Changes to an antibody Fv against a HicB family antitoxin

The target is a type II toxin-antitoxin system HicB family antitoxin from Rhizorhabdus, possibly a single domain of it.

Target sequence: MGIYLKGLELYPARVHCEGGLYQADFIDIPHCRAYGTSAIEAEFAAAEALQQHAQMLGRYGRHLPLPSIPAREHRLPDSYVAFIPAPAV

Starting Fv, numbered sequentially along each chain: VH: QVHLVQSGAEVKKPGASVKVSCKASGYTFTNYAIHWVRQAPGQRLEWMGWIVFDIGYTRYSQKFQDRVTITRDTSASTAYMELSSLRSEDTAVYYCALLGIKKKGRRSSIWGQGTMVTVSS VL: DIVMTQSPDSLAVSLGERATINCKSSQNLYYSRFGRNHFAWYQQKPGQPPKLLFYWASTRASGVPDRFSGSGSGTDFTLTISSLQAEDVAVYYCHQSLQPPHTFGGGTKVEIK

The two are predicted to dock like this:
């Protein structure tokens, strides 16, 4: 169950800023995270991290877990949720 | 109280390398980035790169990518910036900084005192 | 690289009067998903490292007096000192952190007239 774009599942990642560091943490994938000097850079790095994680799982015959639809609390000043497309094929 | 203390001034010949240290006191380097920024006499600030202290991930300005190495020693709470193949135009004050440190919903910056590196023949 | 252009290069203002510093970026620094401008103001006094004044364009950093204000969005930003004090003599730099390399403006030197 999840959100889709062009037939791809979308994985939510919380992007947050602390100490000048932008970090993206996938809500549904423990320990899958990425970093950047800006929010945009962290989102691009998150897409790369998701692809690498999916490839690693694929070596063991496994797949990404199903994405959730998290509550999107936009009241946090340093945080938002980005939806990252799963890698094609 | 967090302080960043840098190593002392250096005089170098062209072609040499310099390694500047930046020791934190009163704070543990976790989940933060140390930035390196230089300033030539009378010039604007110039960003060189950064390191995520606890994991060692680095990003460099493309201008310096072939000559700069940023490292850290977690047990010594110290970051390092090494610049190789020095030229006269590398003469500058070199700063380390914690940018955007959050205190009770407000941010601040913590800068080292600066390290003057003079490159002359 | 994102070019940051400050004006004026220098500014002489009488004590108690208003000082206004402008900065223009070559690219839009507002990122809609984050809802913030990746823009900051720094103050640098002679012989000292820079001090953060504002981040996200208009958000006051810790310990910054109320006479300072930051405004603007996108490509045009302003730092205002409503009533100049002697201790405000410094060079002021704008800074973008939207994308590496981070870049700074050329600086605006503020002096007492």

All structures here are computer models, and every binding effect is predicted from them rather than measured.

Step 1. Changing heavy-chain tryptophan 50 to tyrosine (CDR-H2) and light-chain proline 100 to alanine (CDR-L3) probably leaves binding about as tight, by prediction. Tyr50 keeps tryptophan's contacts with target Leu21 and Thr37 but loses Gly36. Ala100 trades proline's packing against target Glu41 for a backbone hydrogen bond to it. A loss and a gain may cancel, and neither change is kept.

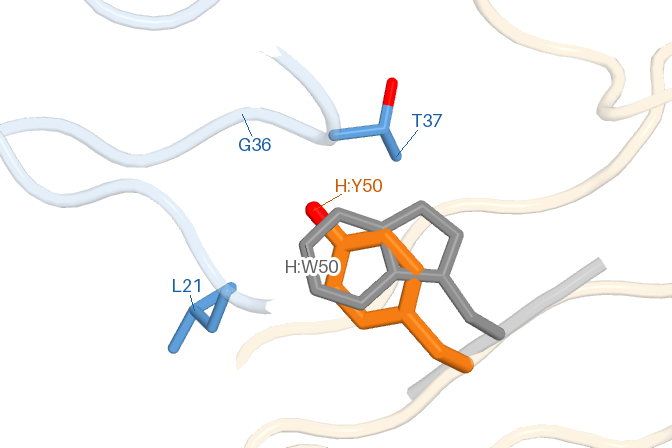
Heavy-chain tryptophan 50 to tyrosine, with the old side chain gray, the new one orange and target Leu21, Gly36 and Thr37 blue. Only one of the repeated predictions is pictured each time, with dashes for its possible hydrogen bonds; only those that persist from model to model count as bonds in the text.

Step 2. The predicted affinity conferred by light-chain phenylalanine 34 to tryptophan (CDR-L1) roughly equals that of the starting design. The larger ring still lies against target Tyr22, Ala39, Asp78 and Tyr80, and also reaches Cys17. Light-chain Arg36 gains a salt bridge to target Asp78, but heavy-chain Leu99 loses its backbone hydrogen bond to target Gly20. Phe34 stays.

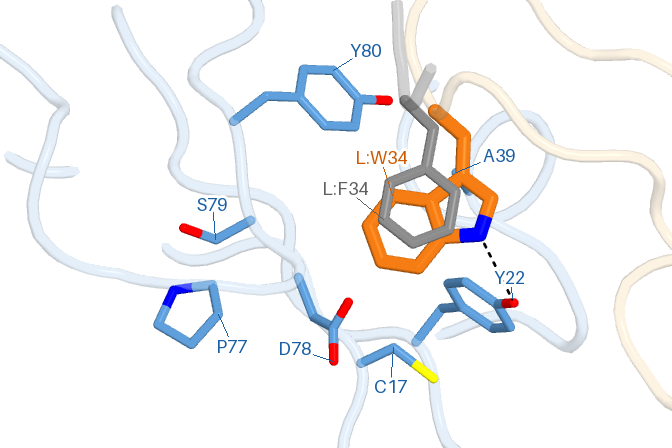
Light-chain phenylalanine 34 to tryptophan, near target Cys17, Tyr22, Ala39, Asp78 and Tyr80.

Step 3. When light-chain histidine 38 to serine (CDR-L1) is introduced, predicted binding is weakened. Histidine hydrogen-bonds to target Tyr22 and rests against Tyr22 and Ser38. Serine makes no lasting contact, presumably because it is too short to reach. His38 stays.

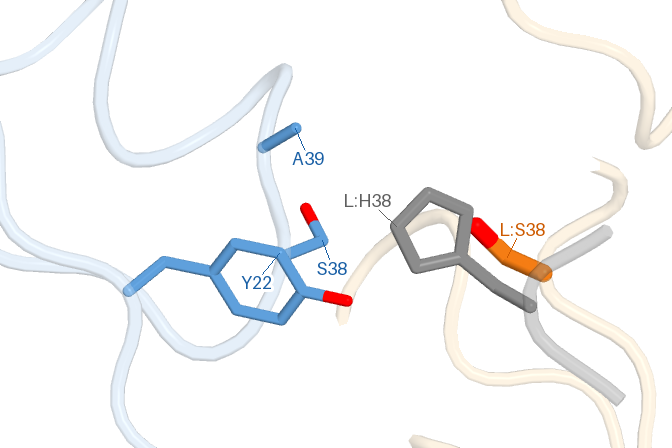
Light-chain histidine 38 to serine, near target Tyr22, Ser38 and Ala39.

Step 4. It would seem that heavy-chain lysine 103 to arginine (CDR-H3) with light-chain arginine 33 to tyrosine (CDR-L1) leaves predicted affinity far lower. The complex can no longer be modelled reliably. Lys103 has no consistent target contact, whereas Arg33 lies against target Tyr80 and forms a salt bridge with Glu43. Losing that charge pair is a plausible cause, though not an isolated one. Both changes are dropped.

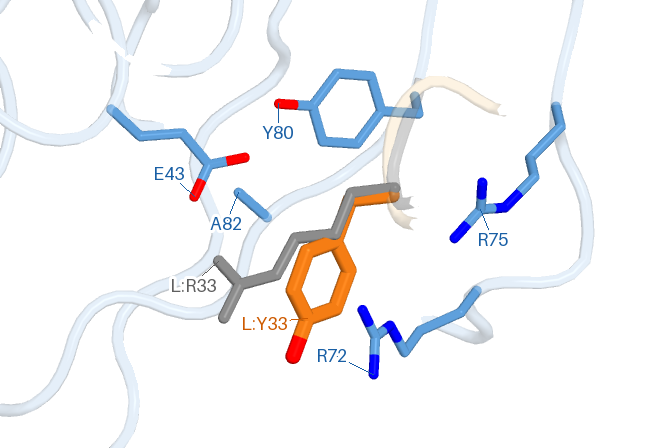
Light-chain arginine 33 to tyrosine, near target Glu43, Tyr80 and Ala82.

Step 5. As a variant of the starting design, heavy-chain tryptophan 50 to leucine is predicted to be a weaker binder. Its position on the target is uncertain, so the new contacts cannot be read. Leucine probably cannot replace the broad, flat ring that covers target Leu21, Gly36 and Thr37. Trp50 stays.

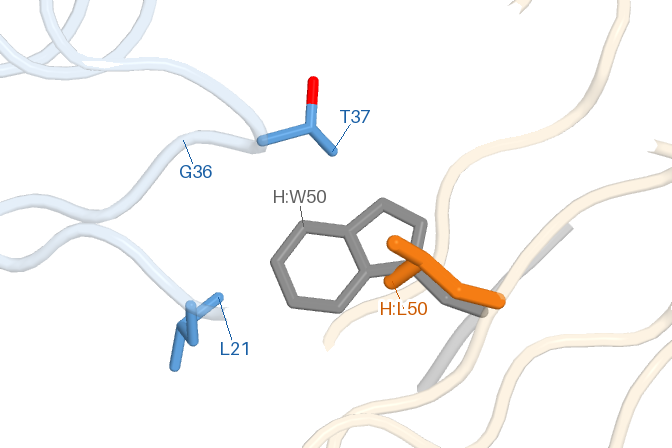
Heavy-chain tryptophan 50 to leucine, near target Leu21, Gly36 and Thr37.

Step 6. Given heavy-chain alanine 33 to glycine (CDR-H1), predicted binding rises. Alanine only grazes target Gly19, while glycine makes a backbone-to-backbone hydrogen bond with it. Heavy-chain His35 and Trp50 gain hydrogen bonds to the backbone of target Gly20, and the heavy-chain Lys102 backbone gains one to target Glu18. Removing a methyl group apparently lets the target's glycine loop settle closer. This becomes the best design so far.

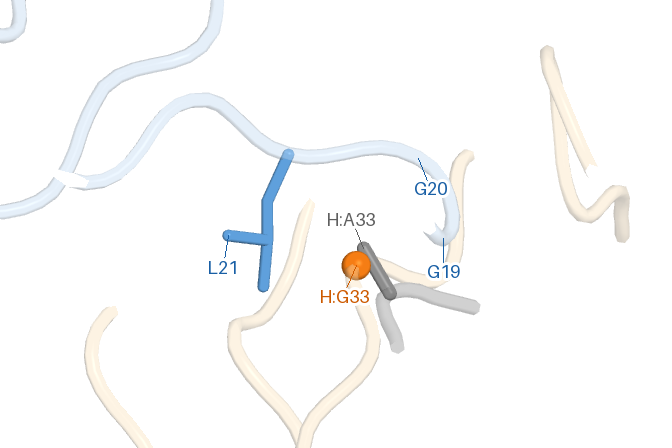
Heavy-chain alanine 33 to glycine, near target Gly19, Gly20 and Leu21.

Step 7. Heavy-chain glycine 33 to asparagine with light-chain serine 32 to glycine (CDR-L1) probably leaves the modelled Fv binding less tightly. Asn33 loses the bond to target Gly19 and only brushes the loop, and heavy-chain His35 and Trp50 lose their bonds to target Gly20. Light-chain Gly32 loses serine's backbone bond to target Arg75. Crowding at position 33 would fit step 6, but either change may contribute. Neither is kept.

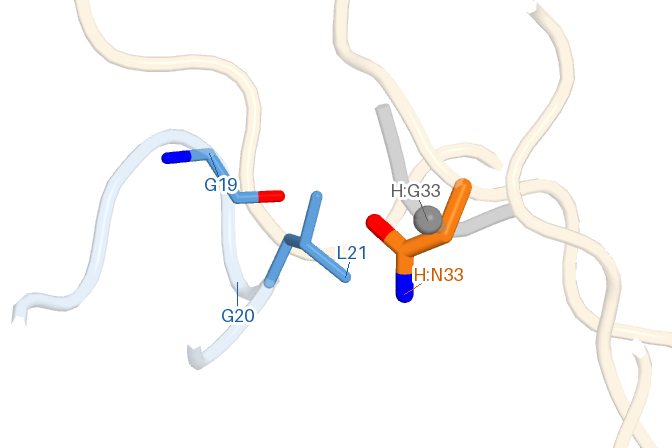
Heavy-chain glycine 33 to asparagine, near target Gly19, Gly20 and Leu21.

Step 8. The computed affinity conferred by heavy-chain lysine 102 to threonine (CDR-H3) trails that of the best design so far. Lysine bonds to target Glu18 through its backbone and forms a salt bridge with Asp78; threonine merely skims Gly19. Heavy-chain Arg107 also loses its salt bridge to target Glu18, and light-chain Arg36 its bond to target Pro77. A long, positive side chain seems better suited to this acidic patch, and Lys102 stays.

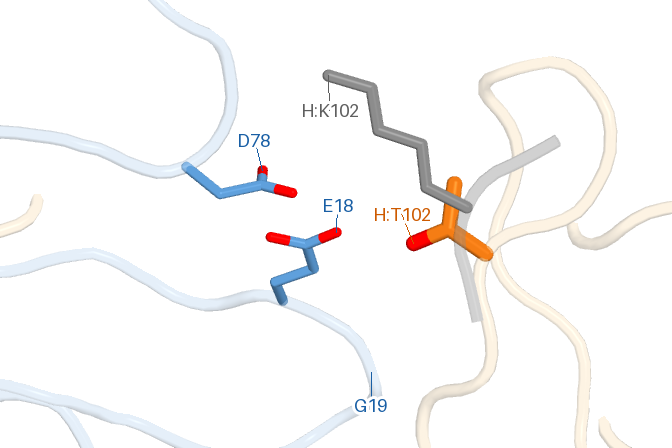
Heavy-chain lysine 102 to threonine, near target Glu18, Gly19 and Asp78.

Step 9. When heavy-chain glycine 100 to lysine (CDR-H3) and light-chain histidine 38 to tryptophan are introduced, predicted binding is greatly weakened. No dependable complex emerges. Beforehand, Gly100 lightly touches target Glu18 and Gly19, and His38 lightly touches target Tyr22 and Ala39. The added bulk or charge may not fit, but these contacts do not identify the cause. Both changes are discarded.

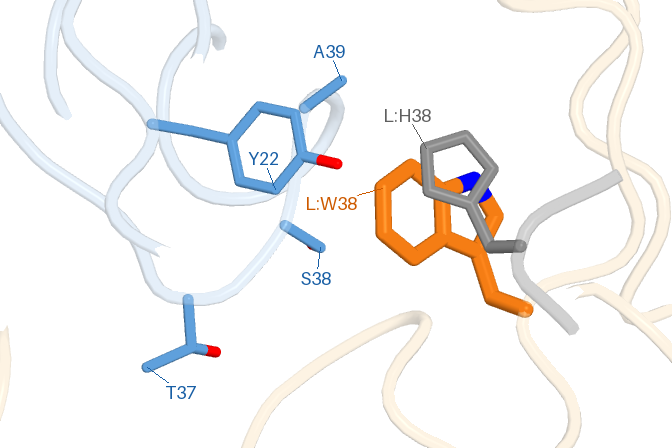
Light-chain histidine 38 to tryptophan, near target Tyr22, Thr37, Ser38 and Ala39.

Step 10. It would seem that heavy-chain tryptophan 50 to phenylalanine leaves predicted affinity lower. Phenylalanine keeps target Leu21 and Thr37 but loses Tyr35 and Gly36, and it has no ring NH to bond with the Gly20 backbone. New contacts from heavy-chain Tyr32 to target Glu18 and heavy-chain Tyr57 to target Tyr35 do not make up the difference. Both ring size and a hydrogen-bond donor may matter, which would fit tyrosine being tolerated in step 1. Trp50 stays.

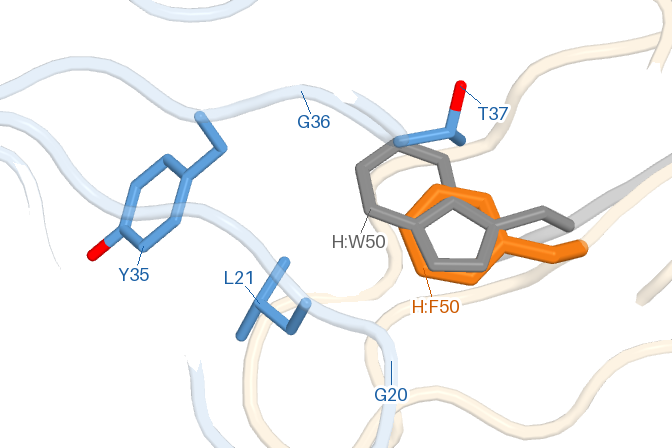
Heavy-chain tryptophan 50 to phenylalanine, near target Gly20, Leu21, Tyr35, Gly36 and Thr37.

Step 11. As a variant of the best design so far, heavy-chain glycine 100 to phenylalanine with light-chain phenylalanine 34 to glutamine is predicted to be a stronger binder. Phe100 packs against target Cys17 and makes a backbone-to-backbone bond with Gly19. Gln34 keeps only target Tyr80, giving up Tyr22, Asp78 and Ser79. Heavy-chain His35 gains packing against target Gly20, while heavy-chain Lys102 loses its salt bridge to target Asp78. One ring may be making room for the other, though neither change is tested alone. Both are carried forward.

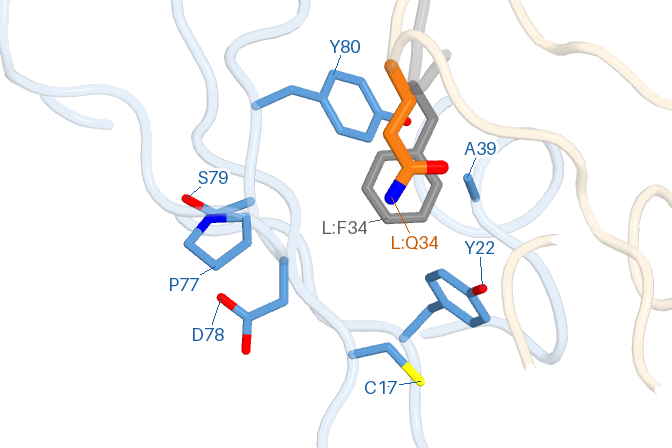
Light-chain phenylalanine 34 to glutamine, near target Tyr22, Asp78, Ser79 and Tyr80.

Step 12. Given light-chain arginine 33 to lysine and light-chain histidine 38 to tyrosine, predicted binding drops sharply. Lys33 retains the salt bridge to target Glu43 and the contact with Tyr80, but loses Ala82. Tyr38 touches target Ala39 as well as Tyr22. Farther away, heavy-chain Phe100 loses its bond to target Gly19, and heavy-chain His35 and Arg59 lose packing against target Gly20 and Thr37, respectively. A larger ring at position 38 may displace the target, although the lysine could share the blame. Neither change is kept.

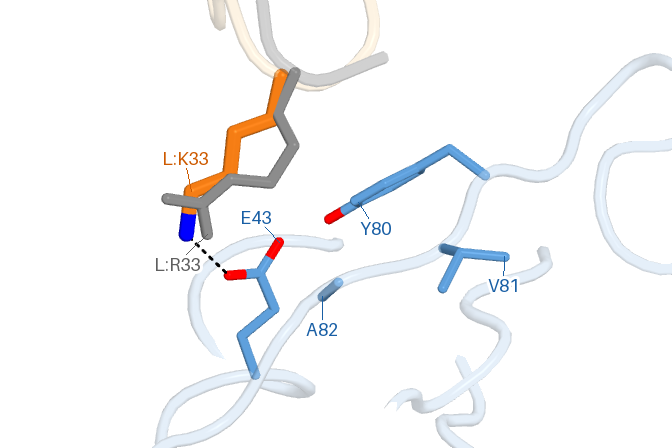
Light-chain arginine 33 to lysine, near target Glu43, Tyr80 and Ala82.

Step 13. Heavy-chain lysine 102 to arginine probably leaves the modelled Fv binding just as tightly. Arginine keeps the backbone bond to target Glu18 and adds salt bridges to Glu18 and Asp78. These bring no clear benefit, perhaps because charge pairs must compete with water. Either long, positive residue seems to serve, and Lys102 stays.

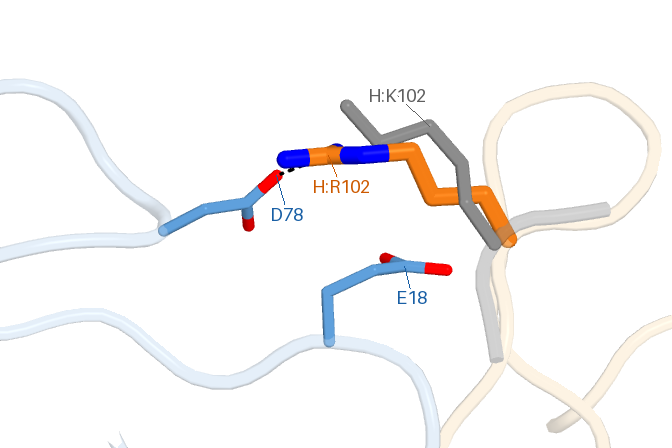
Heavy-chain lysine 102 to arginine, near target Glu18 and Asp78.

Step 14. The predicted affinity conferred by heavy-chain isoleucine 55 to leucine (CDR-H2) with heavy-chain isoleucine 101 to serine (CDR-H3) about equals that of the best design so far. Leu55 meets target Tyr35 as isoleucine does, and either residue at 101 only grazes the target loop around Gly19. Elsewhere, new bonds to target Arg75 and Asp78 come with lost packing against Asp78. Neither change is adopted here.

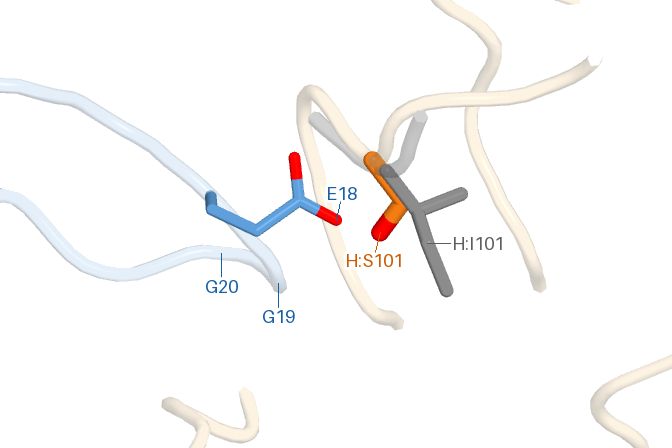
Heavy-chain isoleucine 101 to serine, near target Glu18, Gly19 and Gly20.

Step 15. When heavy-chain tyrosine 32 to lysine (CDR-H1), heavy-chain isoleucine 55 to leucine and light-chain proline 100 to arginine are introduced, predicted binding is improved. Lys32 and Leu55 preserve the contacts with target Gly19 and Tyr35, respectively. Arg100 still lies against target Glu41 and adds a salt bridge to it. Heavy-chain Lys102 gains packing against target Glu18, while heavy-chain Arg107 and light-chain Trp56 lose theirs against target Asp78. The new charge pair is an appealing explanation, but it is not isolated. All three changes are carried forward.

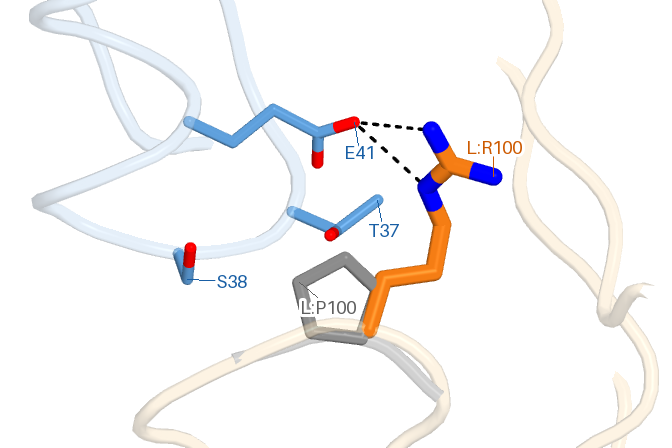
Light-chain proline 100 to arginine, near target Thr37, Ser38 and Glu41.

Step 16. It would seem that light-chain histidine 38 to aspartate leaves predicted affinity about where it was. Aspartate loses the packing against target Tyr22 but keeps the hydrogen bond that serine fails to make in step 3. A compact polar group that reaches Tyr22 may therefore be enough. His38 stays.

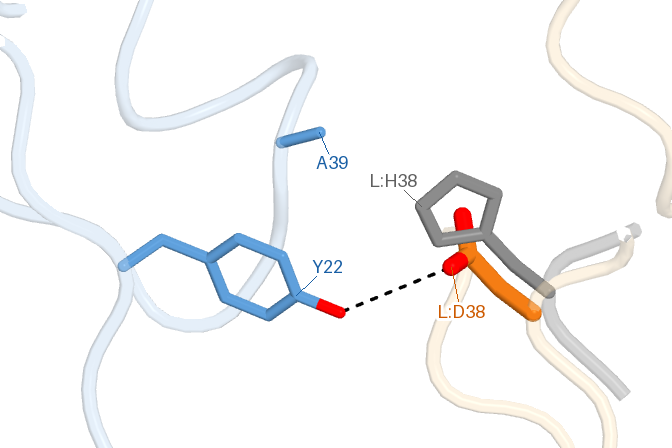
Light-chain histidine 38 to aspartate, near target Tyr22 and Ala39.

Step 17. As a variant of the best design so far, heavy-chain glycine 33 to threonine with heavy-chain tryptophan 50 to glutamate is predicted to be a much weaker binder. The Fv cannot be placed on the target with confidence. Threonine may crowd target Gly19, while glutamate replaces the ring that bonds to target Gly20 and covers Leu21 and Tyr35 to Thr37. Either could be responsible, and both are dropped.

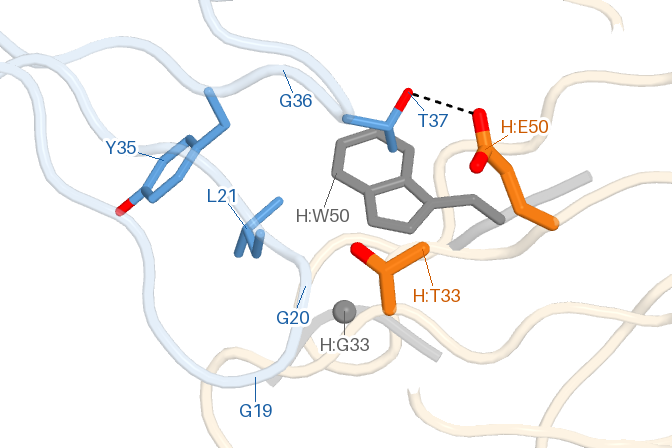
Heavy-chain glycine 33 to threonine and tryptophan 50 to glutamate, near target Gly19 to Leu21 and Tyr35 to Thr37.

Step 18. Given light-chain tyrosine 31 to lysine and light-chain arginine 36 to methionine (both CDR-L1), predicted binding drops steeply. Tyr31 lies against target Ala39, Ile40, Glu43 and Tyr80 and hydrogen-bonds to Glu43; lysine holds none of these. Met36 exchanges a bond to the target Pro77 backbone for packing against Tyr80. Light-chain Gln34 picks up a bond to target Glu43, but heavy-chain Trp50 and Val52 lose target Tyr35. The missing ring may be the larger cost, though the two changes are not separated. Neither is kept.

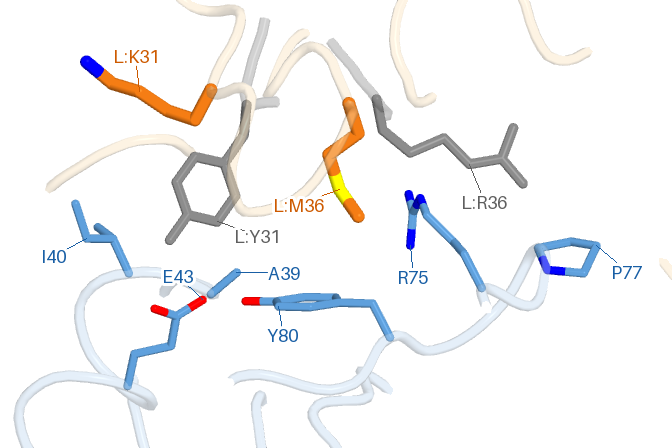
Light-chain tyrosine 31 to lysine and arginine 36 to methionine, near target Ala39, Ile40, Glu43, Pro77 and Tyr80.

The best design overall is that of step 15, predicted to bind far better than the start and with a confidently modelled interface. It carries heavy-chain Lys32, Gly33, Leu55 and Phe100, and light-chain Gln34 and Arg100.

Final sequence: VH: QVHLVQSGAEVKKPGASVKVSCKASGYTFTNKGIHWVRQAPGQRLEWMGWIVFDLGYTRYSQKFQDRVTITRDTSASTAYMELSSLRSEDTAVYYCALLFIKKKGRRSSIWGQGTMVTVSS VL: DIVMTQSPDSLAVSLGERATINCKSSQNLYYSRQGRNHFAWYQQKPGQPPKLLFYWASTRASGVPDRFSGSGSGTDFTLTISSLQAEDVAVYYCHQSLQRPHTFGGGTKVEIK

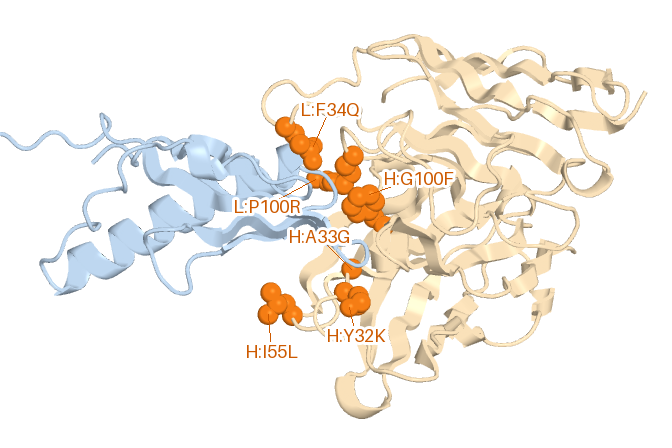
The whole final complex, with the target pale blue, the Fv pale orange and the side chains that differ from the start as orange spheres.

The predictions favor a close backbone fit around target Gly19 and Gly20, made by heavy-chain Gly33, His35, Trp50, Leu99 and Phe100. Heavy-chain position 33 does best with no side chain, and position 50 with a large ring that can donate a hydrogen bond. Heavy-chain Phe100 against target Cys17 is favored in combination with light-chain Gln34. In the light chain, the models favor Tyr31 against the target helix at Ala39, Ile40 and Glu43, and a compact polar residue at 38 that reaches target Tyr22.

They also favor long, positive side chains at the target's acidic residues: heavy-chain Lys102 and Arg107 near Glu18 and Asp78, heavy-chain Arg59 and light-chain Arg100 at Glu41, and light-chain Arg33 at Glu43. An extra salt bridge does not always help, however. The single changes to avoid are leucine or phenylalanine at heavy-chain 50, threonine at heavy-chain 102 and serine at light-chain 38. On the less certain evidence of paired changes, the predictions also disfavor larger residues at heavy-chain 33, lysine at heavy-chain 100, big rings at light-chain 38, and replacing light-chain Tyr31, Arg33 or Arg36.